# Fitting a nanobody to a DUF3199 family protein

A lone tyrosine is the only aromatic residue in this site on a DUF3199 family protein from Eubacteriales. The surface around it is mostly helical, mixing leucines and isoleucines with polar and acidic side chains.

Target sequence: MADRPWVTPEEVKEYSEIPAVQQRSDARLTVDIARAEQYVITYTHNSFKEGDLPQAVKTAVLILAEAYGHNSAIAAREVKSETFDDYSYTAETSQISIEALDLAALLDDYVKAEPRNGVTLRMRKL

Starting nanobody, 125 residues: QVQLQESGGGLVQPGGSLRLSCAASGFTFRRYNFGWFRQAPGKEREFVAASIQVGGYTNYADSVKGRFTISTDNAKNTVYLQMNSLNSGDTAVYYCAAASRRQLRLPNPEIYSYWGQGTQVTVSS

Here is the predicted structure of the unmutated complex.
């Protein structure tokens, strides 16, 4: 049985190679993890409450939480006044595209069939 | 310059064990996922095993599940393939490969940007 949160802020920081994510507060990473979990639930139509959390799903959440945390740190700097030398590194100013992460490789085996109660339910919830 | 160098191949009896090593240099090891592939004479290169460093996810070809174990040692920048219960079908040149950690289709050889030179494993009775 896999209760949320599926991963911890410490786990996200331990594997990340992005300094902004490594330095990000636990409170902010908790939000990033919740976003990652919701993405997985929406993608798979599966809340993983039955049985153990698959290792592939845990890996997907860690990758997503890192990306969300990175993107949020960039957006926060754009909202606040810029300070001298905050942008000495170019790689930390680029957004990570969630679509480019190719998470289908980890998640497709866990996708449940959508409920088919009618066309309106299927199409209008996009 | 990114480089991968396999070692540990050799001649082994059926049922025996062998441990392959792949030393990685010239890049930040934790930014890559690693795989092992093999190619027997006259056959296409086939997937053996791979791992995603984040979260410890591993993927194995069906023919090696339960017999082979991929692992890494980040302190030594080295990838290992422990091969147990070897049989004649395991005879091949074994290649280590590295892919950007954002590439997740691990059995697909096309995602791997760096390849070693290979090490020969021969299982003979």
């Amino acid at each position: 049985m896999a209760d949320r949160p599926w991963v911890t802020p410490e786990e996200v920081k331990e594997y990340s190679e992005i300094p902004a994510v490594q330095q990000r507060s636990d409170a902010r990473l908790t939000v990033d993890i919740a976003r990652a979990e919701q993405y997985v639930i929406t993608y798979t139509h599966n809340s993983f409450k039955e049985g153990d959390l698959p290792q592939a799903v845990k890996t997907a959440v860690l990758i997503l939480a890192e990306a969300y945390g990175h993107n949020s740190a960039i957006a926060a700097r754009e909202v606040k006044s810029e300070t001298f030398d905050d942008y000495s590194y170019t790689a930390e100013t680029s957004q990570i595209s969630i679509e480019a992460l190719d998470l289908a490789a980890l998640l497709d085996d866990y996708v449940k069939a959508e409920p088919r109660n009618g066309v309106t339910l299927r199409m209008r919830k996009l | 310059q990114v480089q991968l160098q396999e070692s540990g191949g050799g001649l082994v009896q059926p049922g025996g064990s062998l441990r392959l090593s792949c030393a990685a240099s010239g890049f930040t090891f934790r930014r890559y996922n690693f795989g092992w592939f093999r190619q027997a004479p006259g056959k296409e290169r086939e997937f053996v095993a791979a791992s995603i460093q984040v979260g410890g996810y591993t993927n194995y070809a069906d023919s090696v599940k339960g017999r082979f174990t991929i692992s890494t040692d980040n302190a030594k920048n080295t990838v290992y393939l422990q091969m147990n219960s070897l049989n004649s079908g395991d005879t091949a040149v074994y290649y280590c490969a590295a892919a950007s950690r954002r590439q997740l289709r691990l059995p697909n050889p096309e995602i791997y940007s760096y390849w070693g030179q290979g090490t020969q494993v021969t299982v003979s009775s």

All structures and binding outcomes here come from computer prediction, and none has been measured. Each step makes replacements in the reference, the best design so far, within the binding loops CDR1, CDR2 and CDR3. Numbering runs sequentially along each chain, and residues are the nanobody's unless assigned to the target.

## Step 1

Q: In CDR2, Val54 touches target Tyr15, Thr59 and Leu62, and Tyr57 rests on target Ala56 and Leu106. Arg102 in CDR3 grazes target Ile18, Ile96 and Leu101. What does p.Val54Ser + p.Tyr57Phe + p.Arg102Phe do?

A: Predicted affinity decreases sharply. No reliable pose emerges, so contacts cannot show which replacement is responsible.

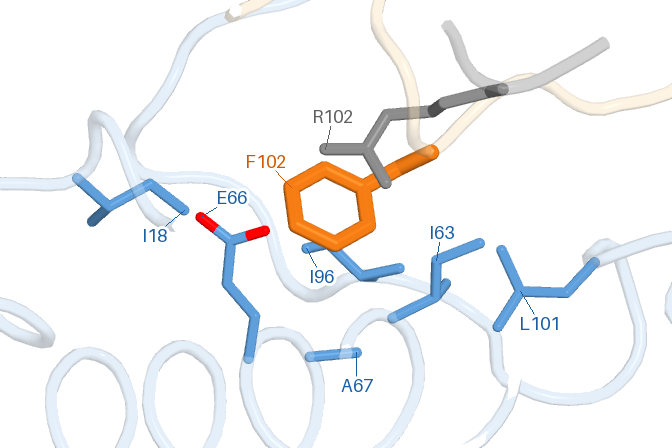
Replacement p.Arg102Phe near target Ile18, Ile96 and Leu101, with the old side chain gray, the new one orange and target residues blue. Each close-up shows one of several predicted models, with close polar atoms joined by dashes; only those that persist from model to model count as bonds in the text.

## Step 2

Q: Arg105 in CDR3 forms a salt bridge with target Asp102. How does p.Arg105Tyr fare?

A: Predicted binding is much weaker. Tyrosine has no positive charge to offer the aspartate, which probably explains the loss.

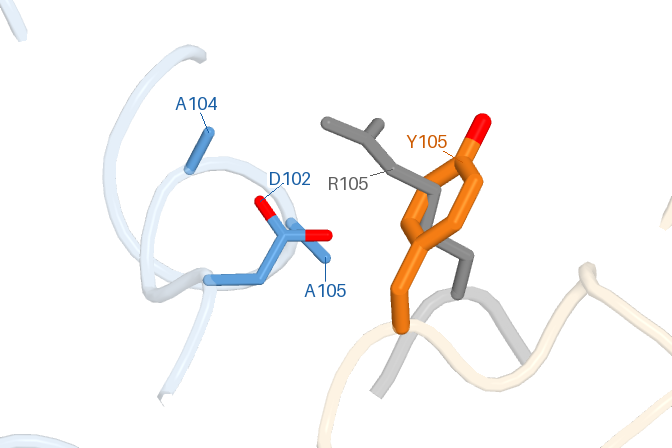
Replacement p.Arg105Tyr beside target Asp102, Ala104 and Ala105.

## Step 3

Q: Arg31 in CDR1 lies against target Glu17, and Ile52 in CDR2 against target Thr59 and Leu106. What if they change along with Tyr57 and Arg105, in p.Arg31Ser + p.Ile52Val + p.Tyr57Lys + p.Arg105Leu?

A: The calculation strongly disfavors this set. Losing the salt bridge may contribute, as may putting a charged lysine beside target Leu106.

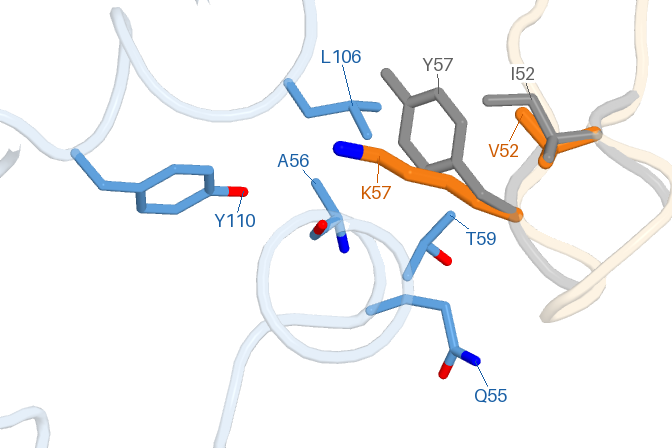
Replacements p.Ile52Val + p.Tyr57Lys, overlaid on the reference pose, near target Ala56, Thr59 and Leu106.

## Step 4

Q: Ile52 and Tyr57 share target Leu106, while Arg105 pairs with target Asp102. What follows from p.Ile52Val + p.Tyr57Thr + p.Arg105Tyr?

A: Predicted affinity decreases greatly. Tyr105 already had that effect alone, so we learn little about the other two replacements.

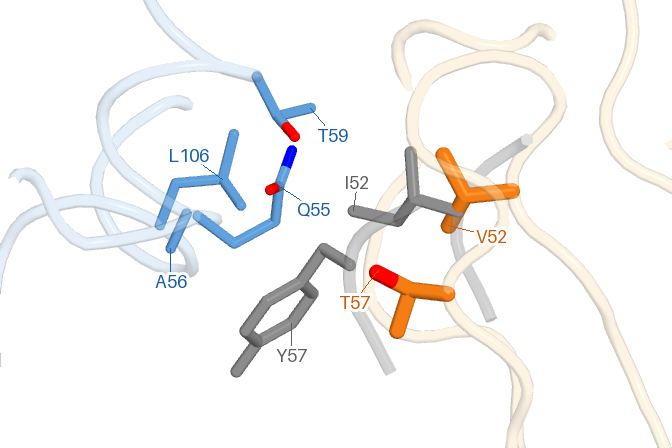
Replacements p.Ile52Val + p.Tyr57Thr with target Ala56, Thr59 and Leu106.

## Step 5

Q: The backbone of Gly55 in CDR2 hydrogen-bonds to target Gln55. What happens when p.Gly55Tyr adds a ring here?

A: Predicted binding is weaker, and the pose is uncertain. Glycine may allow a turn or a close approach that a bulky residue hinders.

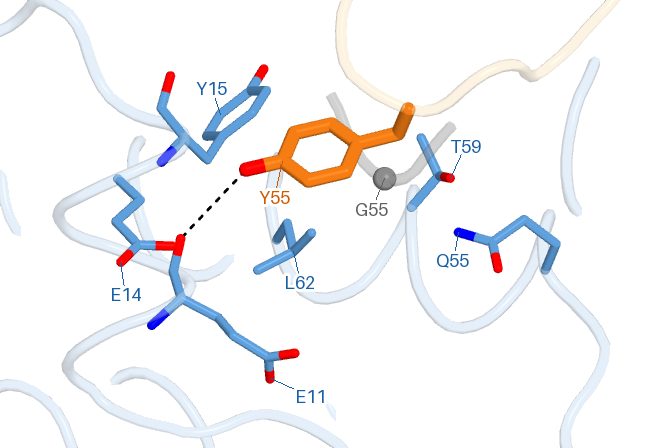
Replacement p.Gly55Tyr near target Tyr15, Gln55 and Thr59.

## Step 6

Q: Tyr57 covers target Ala56 and Leu106. How does a different ring compare, in p.Tyr57His?

A: It is heavily disfavored by the calculation. Histidine is smaller and more polar, and probably covers this nonpolar patch less well.

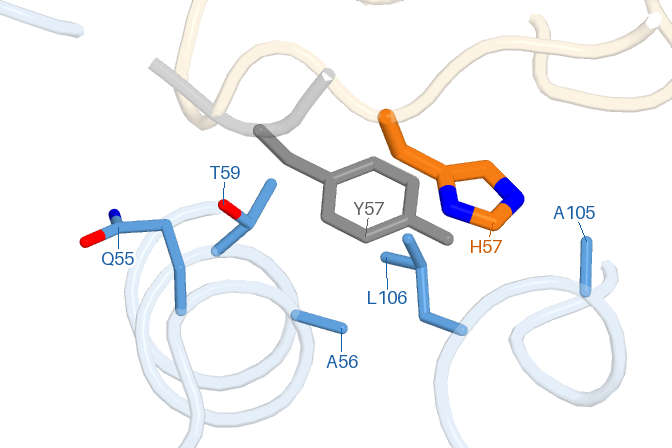
Replacement p.Tyr57His beside target Ala56, Thr59 and Leu106.

## Step 7

Q: Arg30 in CDR1 pairs with target Glu17 and bonds to the backbone of target Glu14 and Tyr15. Leu104 in CDR3 sits among target Ile63, Leu103 and Leu106. What comes of changing them and Tyr57, in p.Arg30Ser + p.Tyr57Val + p.Leu104Ile?

A: Predicted affinity decreases steeply. Step 6 makes the missing Tyr57 ring a suspect, though no replacement is isolated here.

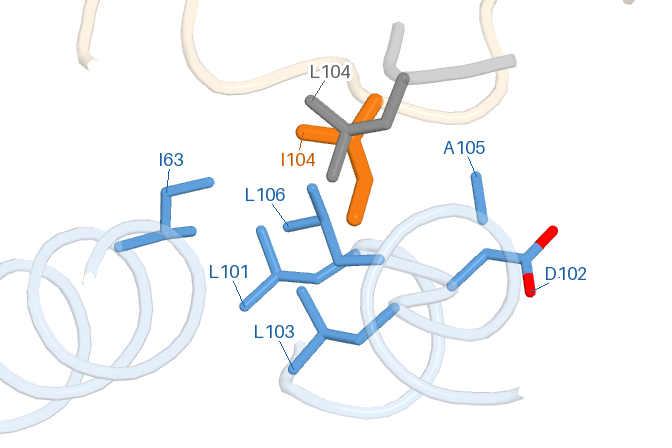
Replacement p.Leu104Ile among target Ile63, Leu103 and Leu106.

## Step 8

Q: Arg31 and Arg105 meet target Glu17 and Asp102, while the backbones of Val54 and Gly55 bond to target Thr59 and Gln55. What is the effect of p.Arg31Lys + p.Val54Leu + p.Gly55Leu + p.Arg105Asn?

A: Predicted binding is weaker, with no dependable placement on the target. Losing the glycine and the salt bridge could both contribute.

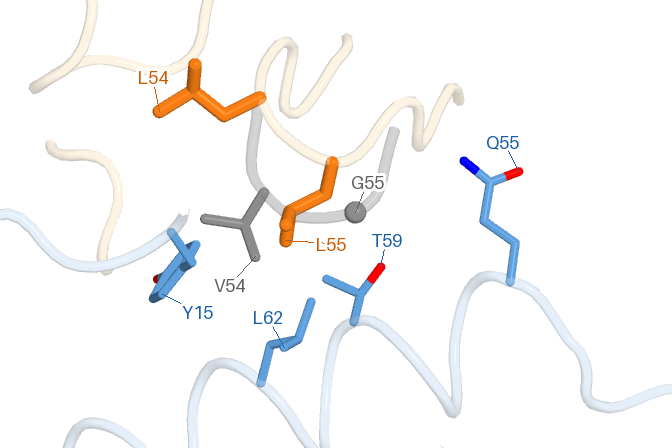
Replacements p.Val54Leu + p.Gly55Leu near target Tyr15, Gln55, Thr59 and Leu62.

## Step 9

Q: Gly56 in CDR2 only brushes target Gln55. What happens when p.Gly56Tyr adds a ring here?

A: Predicted affinity increases, and this design becomes the reference. Tyr56 lies against target Tyr15 and Leu62, with its backbone bonded to target Gln55 and Thr59. Gln53 and Arg101 also settle against target Tyr15 as Val54 leaves it. The ring probably buries surface that glycine cannot reach. Compare step 5, where the same replacement one position earlier has the opposite result.

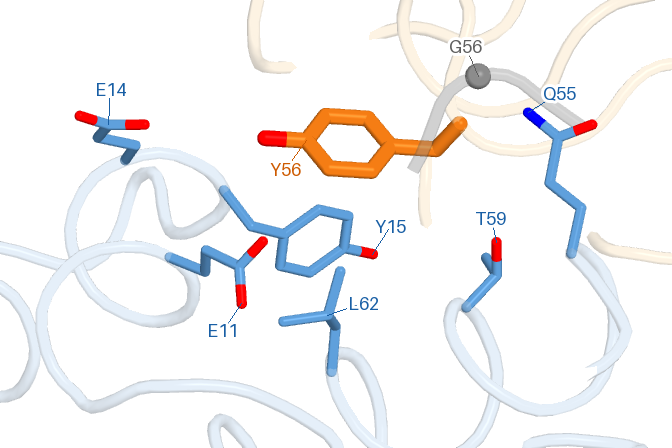
Replacement p.Gly56Tyr with target Tyr15, Gln55, Thr59 and Leu62.

## Step 10

Q: Arg30 now contacts target Glu14 and Glu17, while Gln53 and Tyr56 in CDR2 both meet target Tyr15. How does p.Arg30Ser + p.Gln53Phe + p.Tyr56His compare?

A: Predicted binding is far weaker. Histidine may not reproduce the packing of Tyr56, but there is no trustworthy pose to check this against.

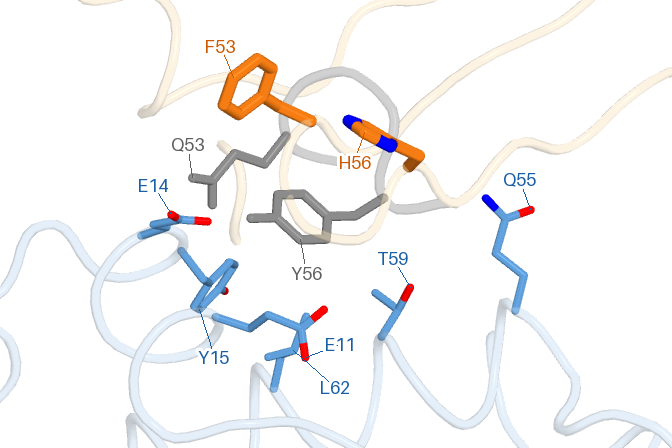
Replacements p.Gln53Phe + p.Tyr56His near target Tyr15, Thr59 and Leu62.

## Step 11

Q: In CDR3, Arg101 and Arg102 both form salt bridges with target Glu66. The former also touches target Tyr15 and Glu17, the latter target Ile96. What if they change with the CDR2 tyrosines, in p.Tyr56Ile + p.Tyr57Lys + p.Arg101Phe + p.Arg102His?

A: The combination is strongly disfavored by the calculation. It gives up CDR2 rings and CDR3 charges at once, and either could be costly.

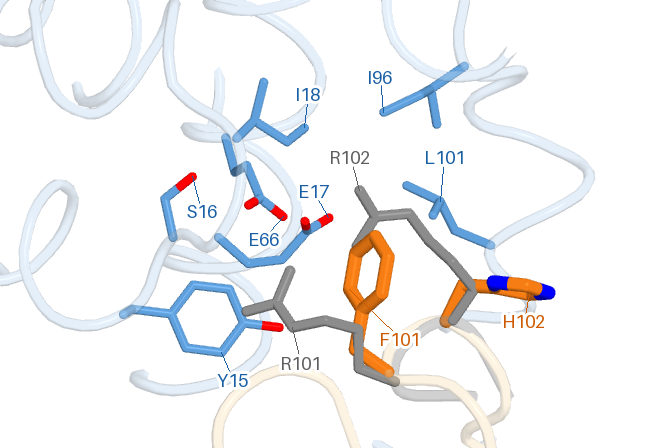
Replacements p.Arg101Phe + p.Arg102His, overlaid on the reference pose, near target Tyr15, Glu66 and Ile96.

## Step 12

Q: Arg30 touches target Glu14 and Glu17, Gln53 bonds to the backbone of target Tyr15, and Arg102 pairs with target Glu66. Ile111 in CDR3 has no lasting contact. What does p.Arg30Gly + p.Gln53Leu + p.Arg102Tyr + p.Ile111Val do?

A: Predicted binding is stronger, and all four replacements enter the reference. Leu53 nestles against target Thr59, Leu62 and Ile63. Tyr102 meets target Ile63, Ile96 and Leu101 while hydrogen-bonding to target Glu66. Gly30 only skims target Glu17, and Val111 has no steady partner.

Nearby, Tyr56 extends its packing to target Gln55, Lys58 and Thr59 but loses its backbone bond to that threonine, and Ile52 leaves target Thr59 and Leu106. Better nonpolar coverage plausibly explains the gain, although no single replacement can be credited.

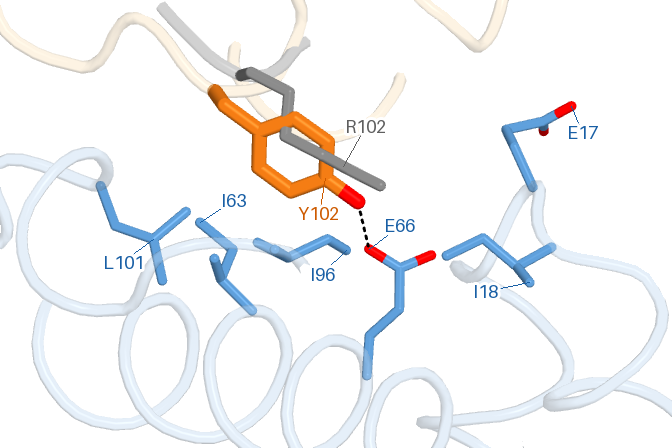
Replacement p.Arg102Tyr among target Ile63, Glu66, Ile96 and Leu101.

## Step 13

Q: Gly30 and Arg31 lie by target Glu17, and Tyr56 spans target Tyr15 and the helix from Gln55 to Leu62. What follows from p.Gly30Arg + p.Arg31Asn + p.Tyr56Gly?

A: Predicted affinity decreases markedly. Arg30 forms a salt bridge with target Glu17, which Asn31 also touches, and Val54 returns to target Tyr15 and Leu62. Gly56, however, scarcely reaches the helix, and Leu53 loses its packing there. The regained contacts apparently cannot make up for these losses.

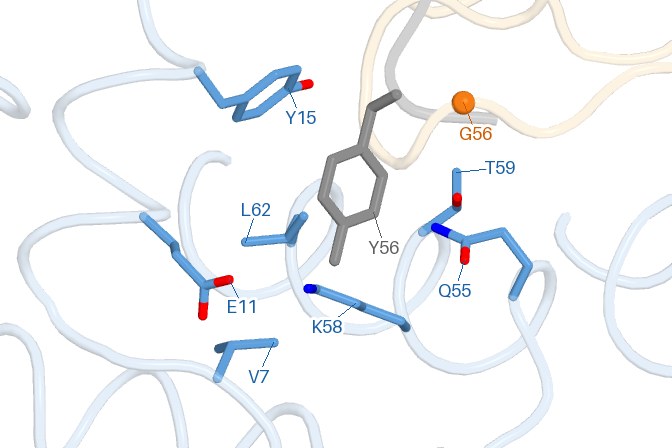
Replacement p.Tyr56Gly with target Tyr15, Gln55, Lys58, Thr59 and Leu62.

## Step 14

Q: Leu104 contacts target Ile63, Leu103 and Leu106, whereas Val54 and CDR3's Pro107 have no persistent partner in the reference. How does p.Val54Ala + p.Leu104Phe + p.Pro107Asp fare?

A: It is favored by the calculation and becomes the reference. Phe104 meets the same residues as leucine did, while Ala54 and Asp107 make no stable contact. The ring may fill the hydrophobic patch more fully, but the unchanged contacts leave the cause open.

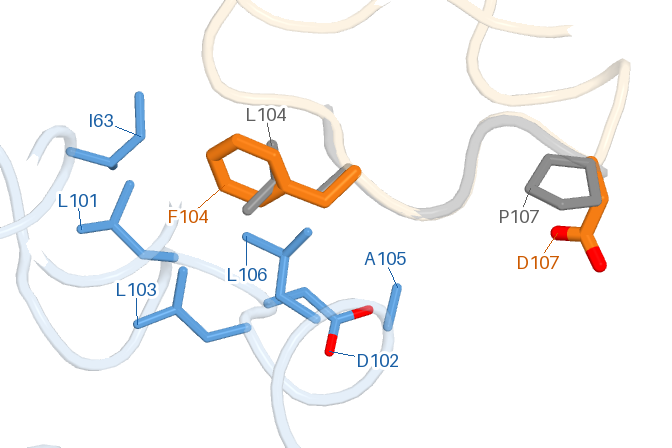
Replacements p.Leu104Phe + p.Pro107Asp shown with target Ile63, Leu103 and Leu106.

## Step 15

Q: Thr28 in CDR1 grazes target Glu17, while Tyr56 and Tyr57 share target Gln55 and Thr59. What is the effect of p.Thr28Arg + p.Tyr56Ile + p.Tyr57Val?

A: Much weaker binding is predicted. Isoleucine and valine are hydrophobic, but probably lack the reach and flat faces of the tyrosines.

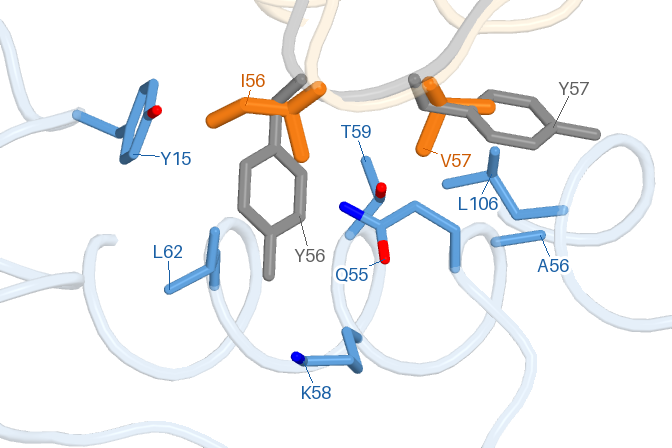
Replacements p.Tyr56Ile + p.Tyr57Val, overlaid on the reference pose, near target Tyr15, Thr59 and Leu106.

## Step 16

Q: Tyr57 and Phe104 both touch target Leu106, and Arg101 and Tyr102 both engage target Glu66. What comes of p.Tyr57His + p.Arg101Leu + p.Tyr102Asn + p.Phe104Ile?

A: Predicted affinity shows a large decrease. His57 was enough for that in step 6, so the CDR3 replacements cannot be judged separately.

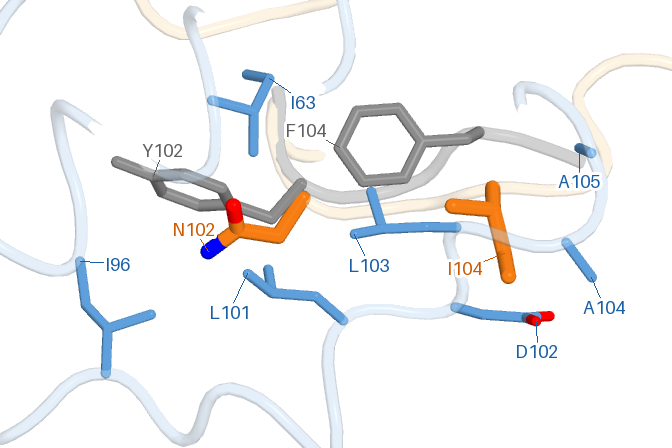
Replacements p.Tyr102Asn + p.Phe104Ile, overlaid on the reference pose, near target Ile63, Leu101 and Leu103.

## Step 17

Q: Gly30 skims target Glu17, Tyr57 reaches target Ala56 and Leu106, and Arg101 and Tyr102 share target Glu66. How does p.Gly30Arg + p.Tyr57Arg + p.Arg101Tyr + p.Tyr102Leu compare?

A: The calculation disfavors it by a wide margin and finds no convincing pose. Losing the Tyr57 ring, the charge of Arg101 or the hydroxyl of Tyr102 could each play a part.

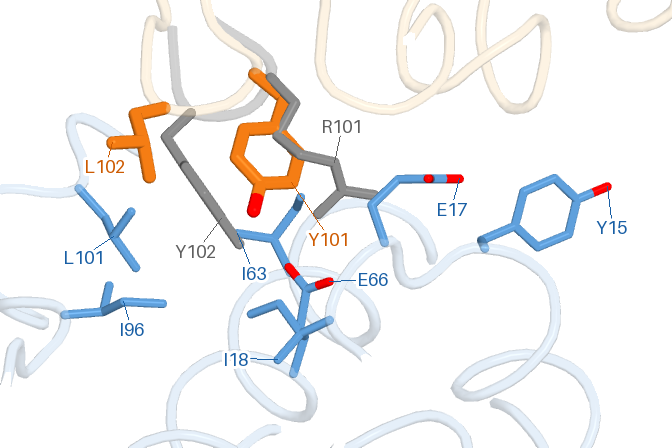
Replacements p.Arg101Tyr + p.Tyr102Leu, overlaid on the reference pose, near target Tyr15, Ile63 and Glu66.

## What this target wants

The best design is the reference from step 14, with far stronger predicted binding than the start. It carries p.Arg30Gly + p.Gln53Leu + p.Val54Ala + p.Gly56Tyr + p.Arg102Tyr + p.Leu104Phe + p.Pro107Asp + p.Ile111Val.

Final sequence: QVQLQESGGGLVQPGGSLRLSCAASGFTFGRYNFGWFRQAPGKEREFVAASILAGYYTNYADSVKGRFTISTDNAKNTVYLQMNSLNSGDTAVYYCAAASRYQFRLDNPEVYSYWGQGTQVTVSS

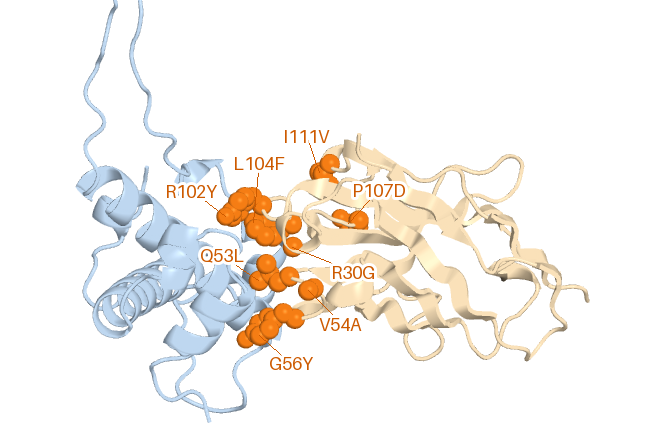
The whole final complex, with the target pale blue, the nanobody pale orange and side chains that differ from the start as orange spheres.

The predictions favor an interface carried by CDR2 and CDR3. In CDR2, they favor tyrosines at positions 56 and 57, the first against target Tyr15 and Leu62, the second against target Ala56 and Leu106. In CDR3, they favor a positive arginine at 105, opposite target Asp102. Each of these preferences is backed by a replacement made alone.

Other preferences are inferred from contacts and combined replacements. These are an aliphatic residue at 53 against the target helix, a positive charge at 101 for target Glu66, a hydrogen-bonding ring at 102 that also reaches that glutamate, and a large hydrophobic side chain at 104 for target Ile63, Leu103 and Leu106.

The predictions argue against adding bulk at Gly55, replacing either CDR2 tyrosine, neutralizing Arg105, or trading CDR2 packing for a salt bridge from CDR1.